Researcher: The target is a carboxypeptidase regulatory-like domain-containing protein from a Flavobacteriales bacterium, possibly just one domain of it: MKISRLLIVIITLFSMSSCYEEPLTKGIVTVYDSEGNTVSGAIVKLYQEDIVGVTQTNVVSTLVSDFNGQTEHVLELEALMNVEAYTLSESTSADTLLYGTTVIRLMRGKTIYKNIEILPLN

The starting binder is a nanobody: QVQLVESGGALVQPGGSLRLSCAASGFTISVFPVRWYRQAPGKEREWVAGMFDEGGRTSYEDSVKGRFTISRDDARNTVYLQMNSLKPEDTAVYYCNVLYGRQYWGQGTQVTVSS

Backbone model:
Amino acid sequence: MKISRLLIVIITLFSMSSCYEEPLTKGIVTVYDSEGNTVSGAIVKLYQEDIVGVTQTNVVSTLVSDFNGQTEHVLELEALMNVEAYTLSESTSADTLLYGTTVIRLMRGKTIYKNIEILPLN
Amino acid sequence: QVQLVESGGALVQPGGSLRLSCAASGFTISVFPVRWYRQAPGKEREWVAGMFDEGGRTSYEDSVKGRFTISRDDARNTVYLQMNSLKPEDTAVYYCNVLYGRQYWGQGTQVTVSS
């Protein structure tokens, strides 16, 4: 009886050690226009460049902003990421591209929020 | 570093066809917005065509719709402008433009449509 109770305690302590971590990163990007309105349907890309050597662009995450103007990027990557957001502003004769850039620092076990403003490009 | 090189500009007769190329290096062109512009002598540079996402969403200036087609070849990291039914008013220097954290421009290629 005494040995079996000690064995039960050891087994329960061992099983608890496996419930440890969330390795994922989360970035929430909100897209705004120049009037401060949120923009749905904008393409939002998180990406890195290789700054040590010549490497092709590694686009890590591409999402479309929702009805609140937001994208939720869930990654296994901890890094400073470039952010690029754009959509077409419709017109009668030609589309106008709305475009903006920023950076976001993704950190394990955290949710990072970043706002980005998109503006017309000619 | 990032470079865009246009090629394929030539002298062609009215009604002819031409394909321009925009070869990219230093990044993957197919995942970023790419645009074609042109500038005729004595005129402002004007937008011609664009390709805006991985799904191949495209847009064209009204005077070139149905005659010009933008496309890409991911294996060659290259964007094309197929120009059909060319007119004298299409005479210009054609420029490739990409949005990759900022605007990047090629040096341009001359297209001349003349009899």

Where does it sit?

Modeller: Against a face made largely of strands, including the target's Lys45, Tyr47, Glu84, Tyr86, Leu97 and Tyr99. Numbering is sequential along each chain, without an antibody scheme. All structures and binding outcomes here are predictions, with no experimental measurements behind them. Each trial is compared with the reference, the best design so far.

Researcher: Is the R35L variant, in CDR1, predicted to be the better binder?

Modeller: Yes, predicted better, and it becomes the reference. The binder's Arg35 only grazes the target's Leu97 and Leu121, whereas leucine packs against Leu97. A nonpolar side chain probably suits this greasy patch better than a charge.

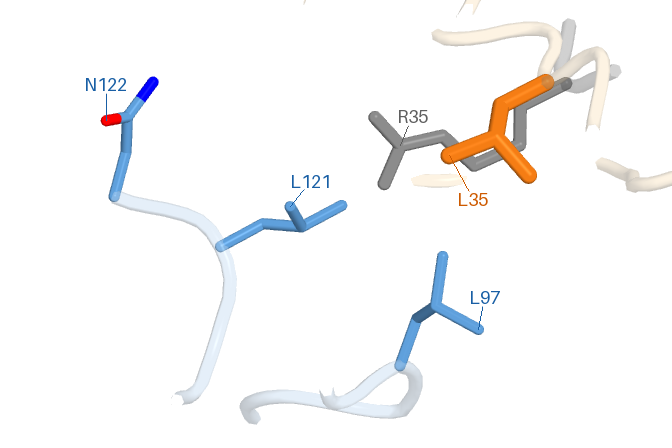
R35L beside target Leu97, Leu121 and Asn122, with the old side chain gray, the new one orange and target residues blue. Throughout, dashed lines are the polar contacts of just the one model drawn; a bond that most other predictions lack is treated as absent in the text.

Researcher: Is Y100T, in CDR3, a neutral change?

Modeller: No, it's predicted to be very detrimental. The binder's Tyr100 rests against the target's Tyr47 and Thr57, and with threonine no reliable pose emerges. The short, branched side chain may be unable to reach across that surface.

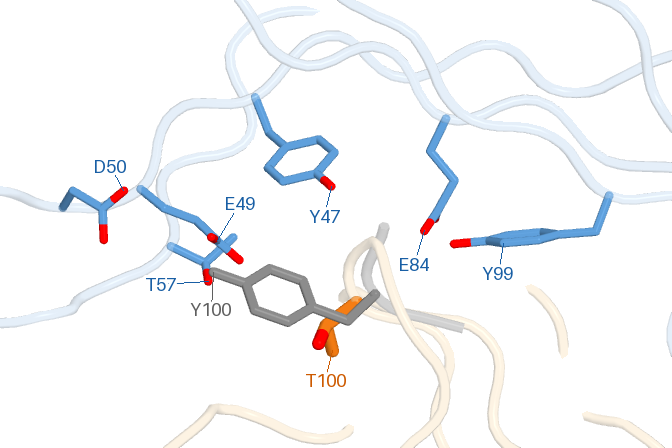
Y100T with target Tyr47, Glu49 and Thr57.

Researcher: Would dropping L35I from the panel mean missing a better binder?

Modeller: No, it's expected to bind about the same, so leucine stays. Both side chains pack against the target's Leu97, suggesting that this contact tolerates either branching pattern.

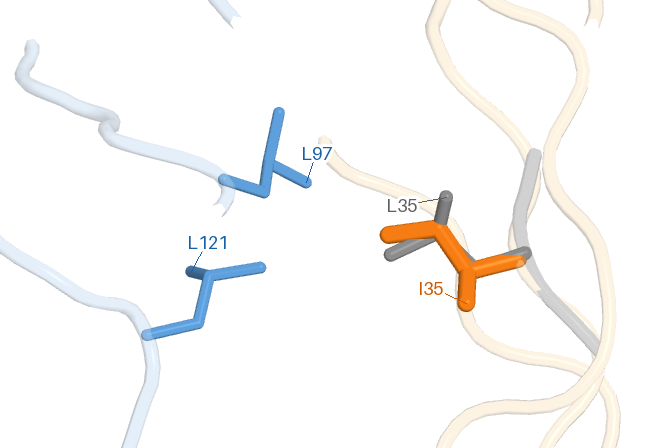
L35I with target Leu97 and Leu121.

Researcher: Categorise D53E, in CDR2: affinity-enhancing, affinity-reducing or affinity-neutral?

Modeller: Affinity-reducing, in the prediction. The binder's Asp53 brushes the target's Ile43, Lys45 and Tyr86. Glutamate keeps the charge and adds a carbon, but brushes only Ile43 and Tyr86. Moving the charge away from the lysine could matter, though such faint contacts explain little.

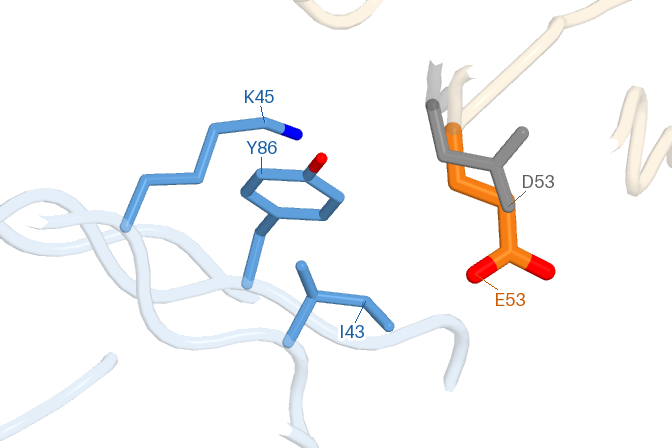
D53E with target Ile43, Lys45 and Tyr86.

Researcher: Should I expect L35Y to leave binding intact, or change it?

Modeller: Expect a large change for the worse. Leucine's packing against the target's Leu97 gives way to an uncertain pose. Since isoleucine is accepted, tyrosine's ring may be too bulky or its hydroxyl too polar.

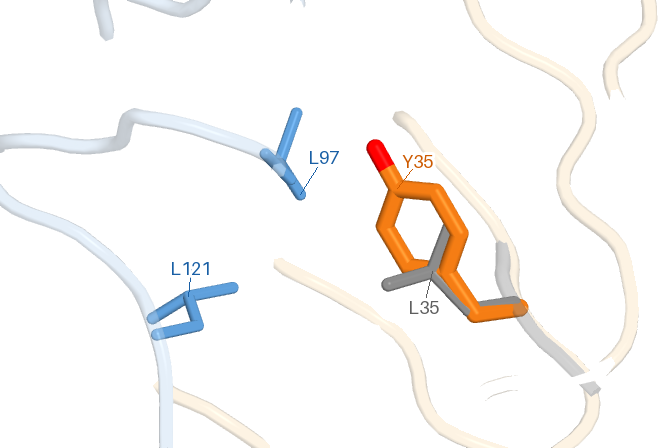
L35Y with target Leu97 and Leu121.

Researcher: Give a verdict on G101F, in CDR3: tighter, looser or the same?

Modeller: Much looser, as modelled. The backbone of the binder's Gly101 hydrogen-bonds to the target's Tyr47, Glu84 and Tyr99. With phenylalanine the complex has no dependable arrangement, plausibly because a backbone held so close leaves no room for a ring.

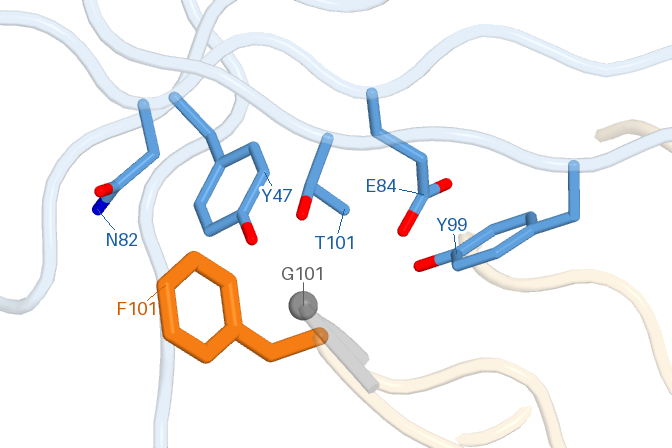
G101F with target Tyr47, Glu84 and Tyr99.

Researcher: Is G101A predicted to give the better binder?

Modeller: No, predicted far worse. Even a methyl group leaves the pose unresolved. I infer that glycine's hydrogen bonds need either the absence of a side chain or backbone angles that other residues adopt poorly.

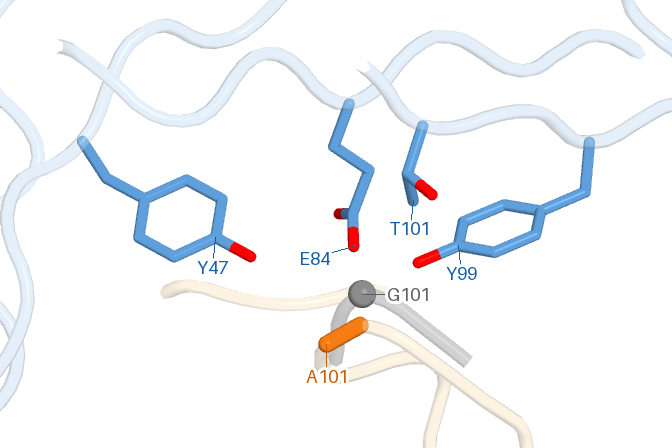
G101A with target Tyr47, Glu84 and Tyr99.

Researcher: Is L99S, also in CDR3, neutral for binding?

Modeller: No, it's computed to be strongly detrimental. The binder's Leu99 nestles against the target's Leu97, Tyr99 and Leu121, while the serine variant has no convincing placement. A small, polar residue would presumably leave that hydrophobic cluster unfilled.

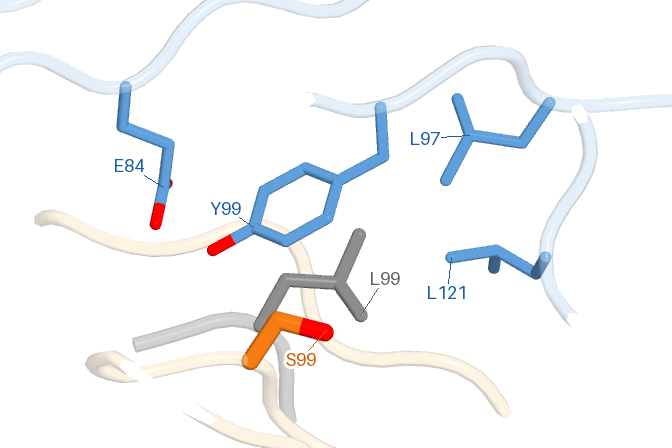
L99S laid onto the earlier design's pose, with target Leu97, Tyr99 and Leu121.

Researcher: If I drop F32P, in CDR1, do I miss a better binder?

Modeller: No, drop it; predicted binding declines steeply. The binder's Phe32 spans the target's Tyr47, Thr57, Val59 and Glu84, and proline yields no reliable pose. It removes the aromatic ring and constrains the backbone, and either could be responsible.

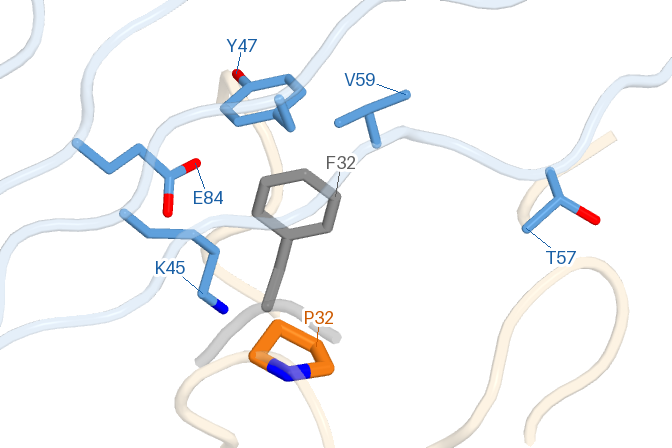
F32P with target Tyr47, Thr57, Val59 and Glu84.

Researcher: How would you categorise R102K, in CDR3?

Modeller: Affinity-neutral by prediction, so arginine stays. Both residues make only glancing contact with the target's Tyr99, so exchanging one long, positive side chain for another probably disturbs little.

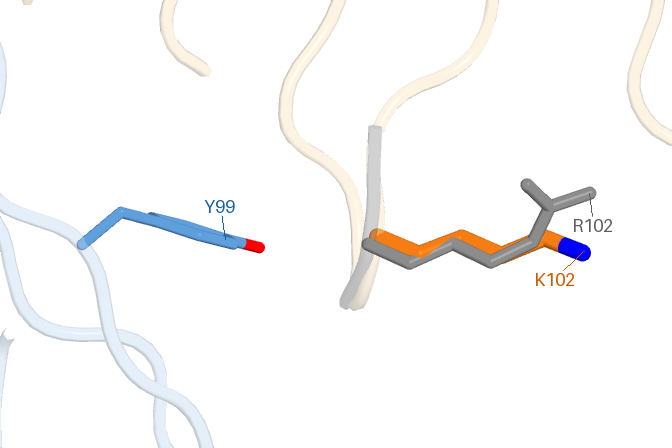
R102K with target Tyr99.

Researcher: Should P33A, in CDR1, leave binding intact or change it?

Modeller: Change it, for the better in the prediction, making R35L+P33A the reference. Alanine packs on the target's Tyr86 just as proline does, but its neighbours adjust. The binder's Leu99 gains contact with Tyr86, Val31 moves from the target's Val59 to Val60, and Phe32 loses the target's Thr57 and Glu84. Removing proline's ring may let the loops settle better, though these mixed changes don't pinpoint the cause.

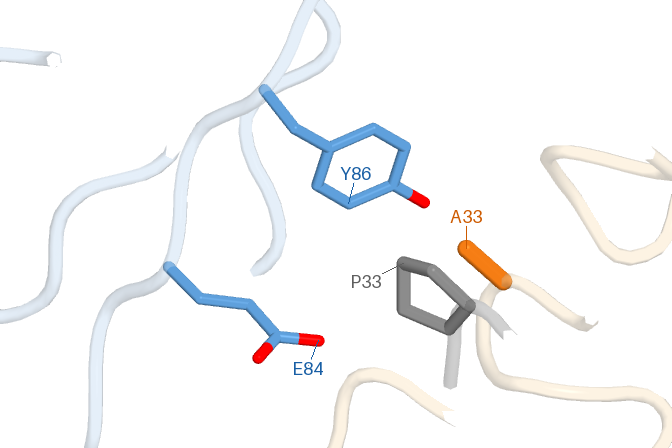
P33A with target Glu84 and Tyr86.

Researcher: Tighter, looser or the same for L99P?

Modeller: Predicted much looser. The binder's Leu99 here contacts the target's Tyr86, Tyr99 and Leu121, but the proline variant can't be placed with confidence. Proline lacks leucine's reach and may also distort the backbone leading to Gly101.

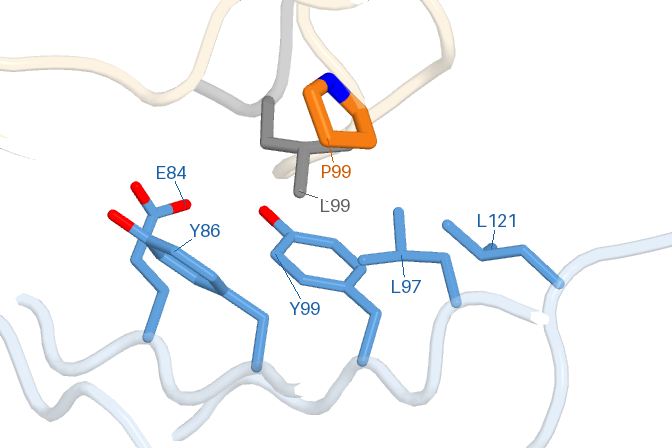
L99P laid onto the earlier design's pose, with target Tyr86, Tyr99 and Leu121.

Researcher: Is the A33R variant predicted to bind better?

Modeller: No, predicted far worse. The binder's Ala33 sits against the target's Tyr86, and arginine leaves the docking uncertain. A spot that accommodates alanine or proline probably can't take a long, charged chain.

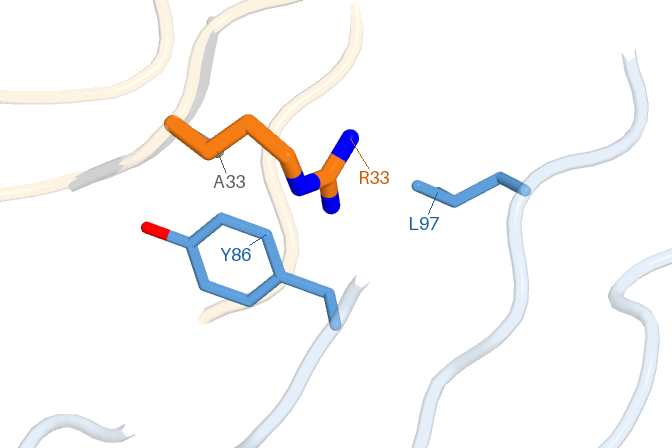
A33R laid onto the earlier design's pose, with target Tyr86 and Leu97.

Researcher: Is Y100R a neutral change?

Modeller: No, it's predicted to be beneficial, and R35L+P33A+Y100R becomes the reference. The binder's Tyr100 packs against the target's Tyr47 and Glu49, whereas arginine forms a salt bridge with Glu49. The pose also shifts, and the binder's Phe32 loses contact with the target's Lys45. The charge pairing is a likely source of the gain, and arginine, like tyrosine, has the reach that threonine lacks.

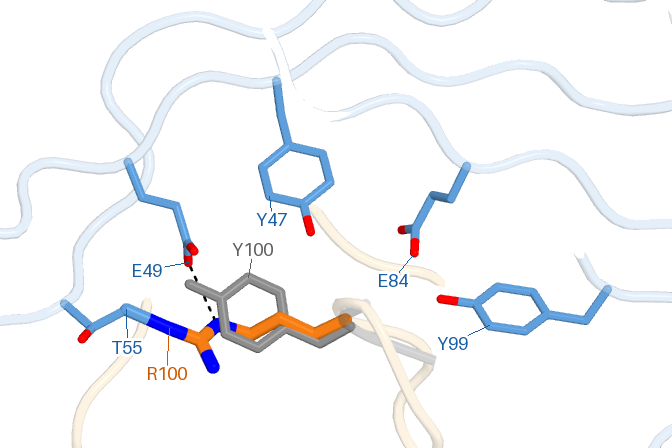
Y100R with target Tyr47 and Glu49.

Researcher: Would leaving out F52W, in CDR2, cost me a better binder?

Modeller: No, predicted binding is about the same, so phenylalanine stays. Both residues pack on the target's Tyr86 and keep a backbone hydrogen bond to it. Tryptophan trades the target's Ile43 for Leu88 and Leu97, while the binder's framework Trp47 loses the target's Asp95. The gains and losses seem to cancel.

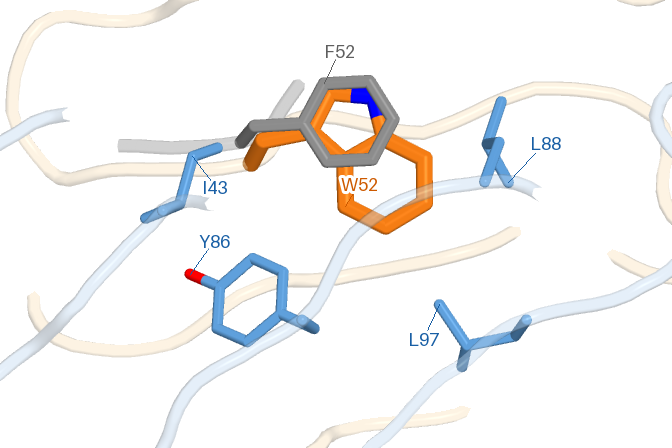
F52W with target Ile43, Tyr86, Leu88 and Leu97.

Researcher: Which category fits G26V, in CDR1?

Modeller: Affinity-reducing, as computed. The binder's Gly26 has no lasting target contact, and valine just skims the target's Asp50. The binder's Phe32 regains the target's Lys45, and its Arg100 adds a salt bridge to Asp50, so the contacts don't explain the decline. Valine's branching near the backbone might strain the loop.

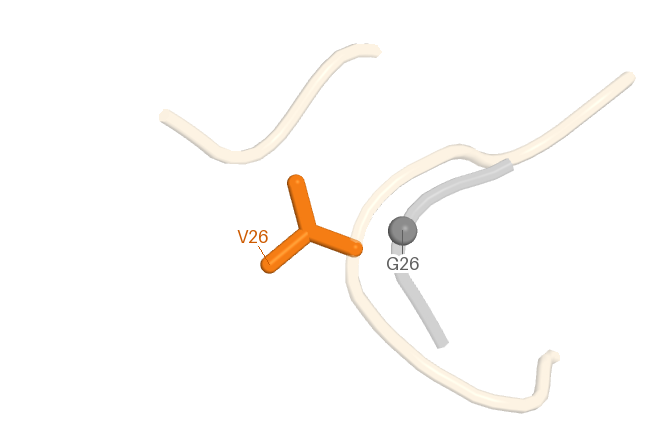
G26V, with no target residue close enough to be drawn.

Researcher: Should I expect L35R to leave binding intact?

Modeller: Expect it to change greatly, for the worse. Leucine's packing on the target's Leu97 reverts to arginine's faint contact with Leu97 and Leu121, and the pose shifts. The binder's Trp47 trades the target's Leu88 for Ala94, and its Leu99 trades Tyr86 for Leu121. The binder's Phe52 loses the target's Ile43, while Phe32 picks up Lys45. The preference for leucine thus persists alongside the later mutations.

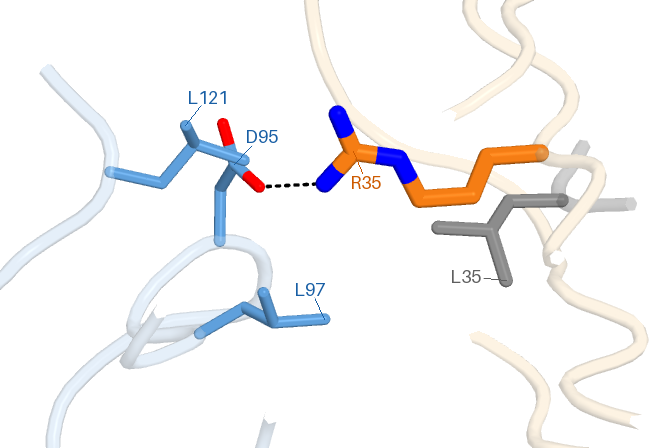
L35R with target Asp95, Leu97 and Leu121.

Researcher: What's the verdict on G26R?

Modeller: About the same predicted binding, so glycine stays. Arginine adds only a marginal contact with the target's Gly53. The position evidently doesn't require glycine, which suggests that valine's penalty comes from its own shape.

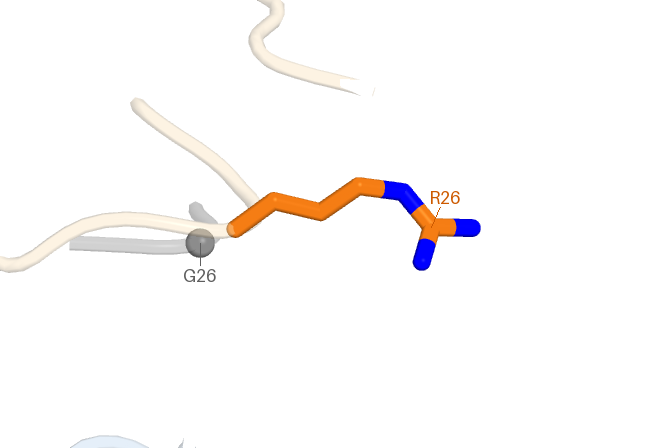
G26R, with no target residue close enough to be drawn.

Researcher: Is L99I predicted to be the better binder?

Modeller: No, predicted far worse. The binder's Leu99 fits against the target's Tyr86, Leu97 and Tyr99, yet isoleucine gives no trustworthy pose. The two are equal in size and similarly hydrophobic, so shape appears to matter here much more than at binder position 35.

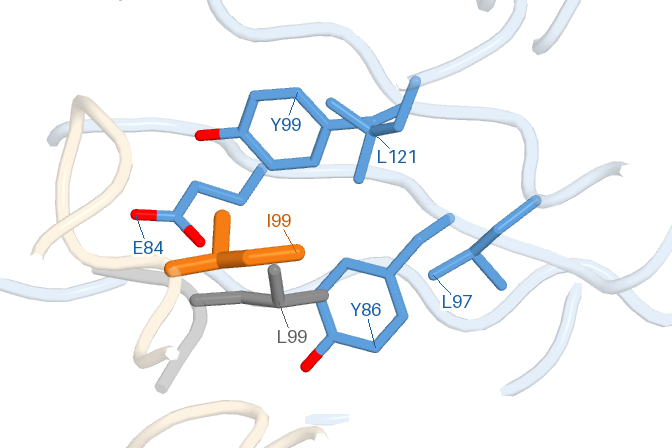
L99I with target Tyr86, Leu97 and Tyr99.

Researcher: Which design comes out best overall?

Modeller: R35L+P33A+Y100R, predicted to bind far better than the start, with moderate confidence in its interface. Its sequence is: QVQLVESGGALVQPGGSLRLSCAASGFTISVFAVLWYRQAPGKEREWVAGMFDEGGRTSYEDSVKGRFTISRDDARNTVYLQMNSLKPEDTAVYYCNVLRGRQYWGQGTQVTVSS

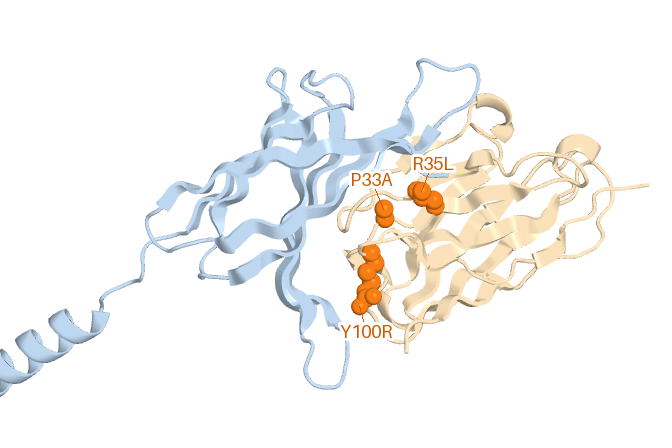
The whole final complex, with the target pale blue, the binder pale orange and side chains that differ from the start as orange spheres.

Researcher: So what does this target want from a binder?

Modeller: The predictions favor well-fitted nonpolar side chains against the target's Tyr86, Leu97 and Tyr99. On the binder, that means leucine specifically at 99, leucine or isoleucine at 35, a small alanine at 33, and phenylalanine or tryptophan at 52. Phe32 supplies a ring against the target's Tyr47.

Around that patch, they favor arginine at 100 to pair with the target's Glu49, glycine at 101 for backbone hydrogen bonds to the target's Glu84 and Tyr99, and aspartate at 53. The binder's Glu54 also pairs with the target's Lys45, though no trial tests it. Position 102 accepts arginine or lysine.

They disfavor arginine at 33 or 35, tyrosine at 35, proline at 32, threonine at 100, glutamate at 53, valine at 26, and every replacement tried for the binder's Leu99 and Gly101.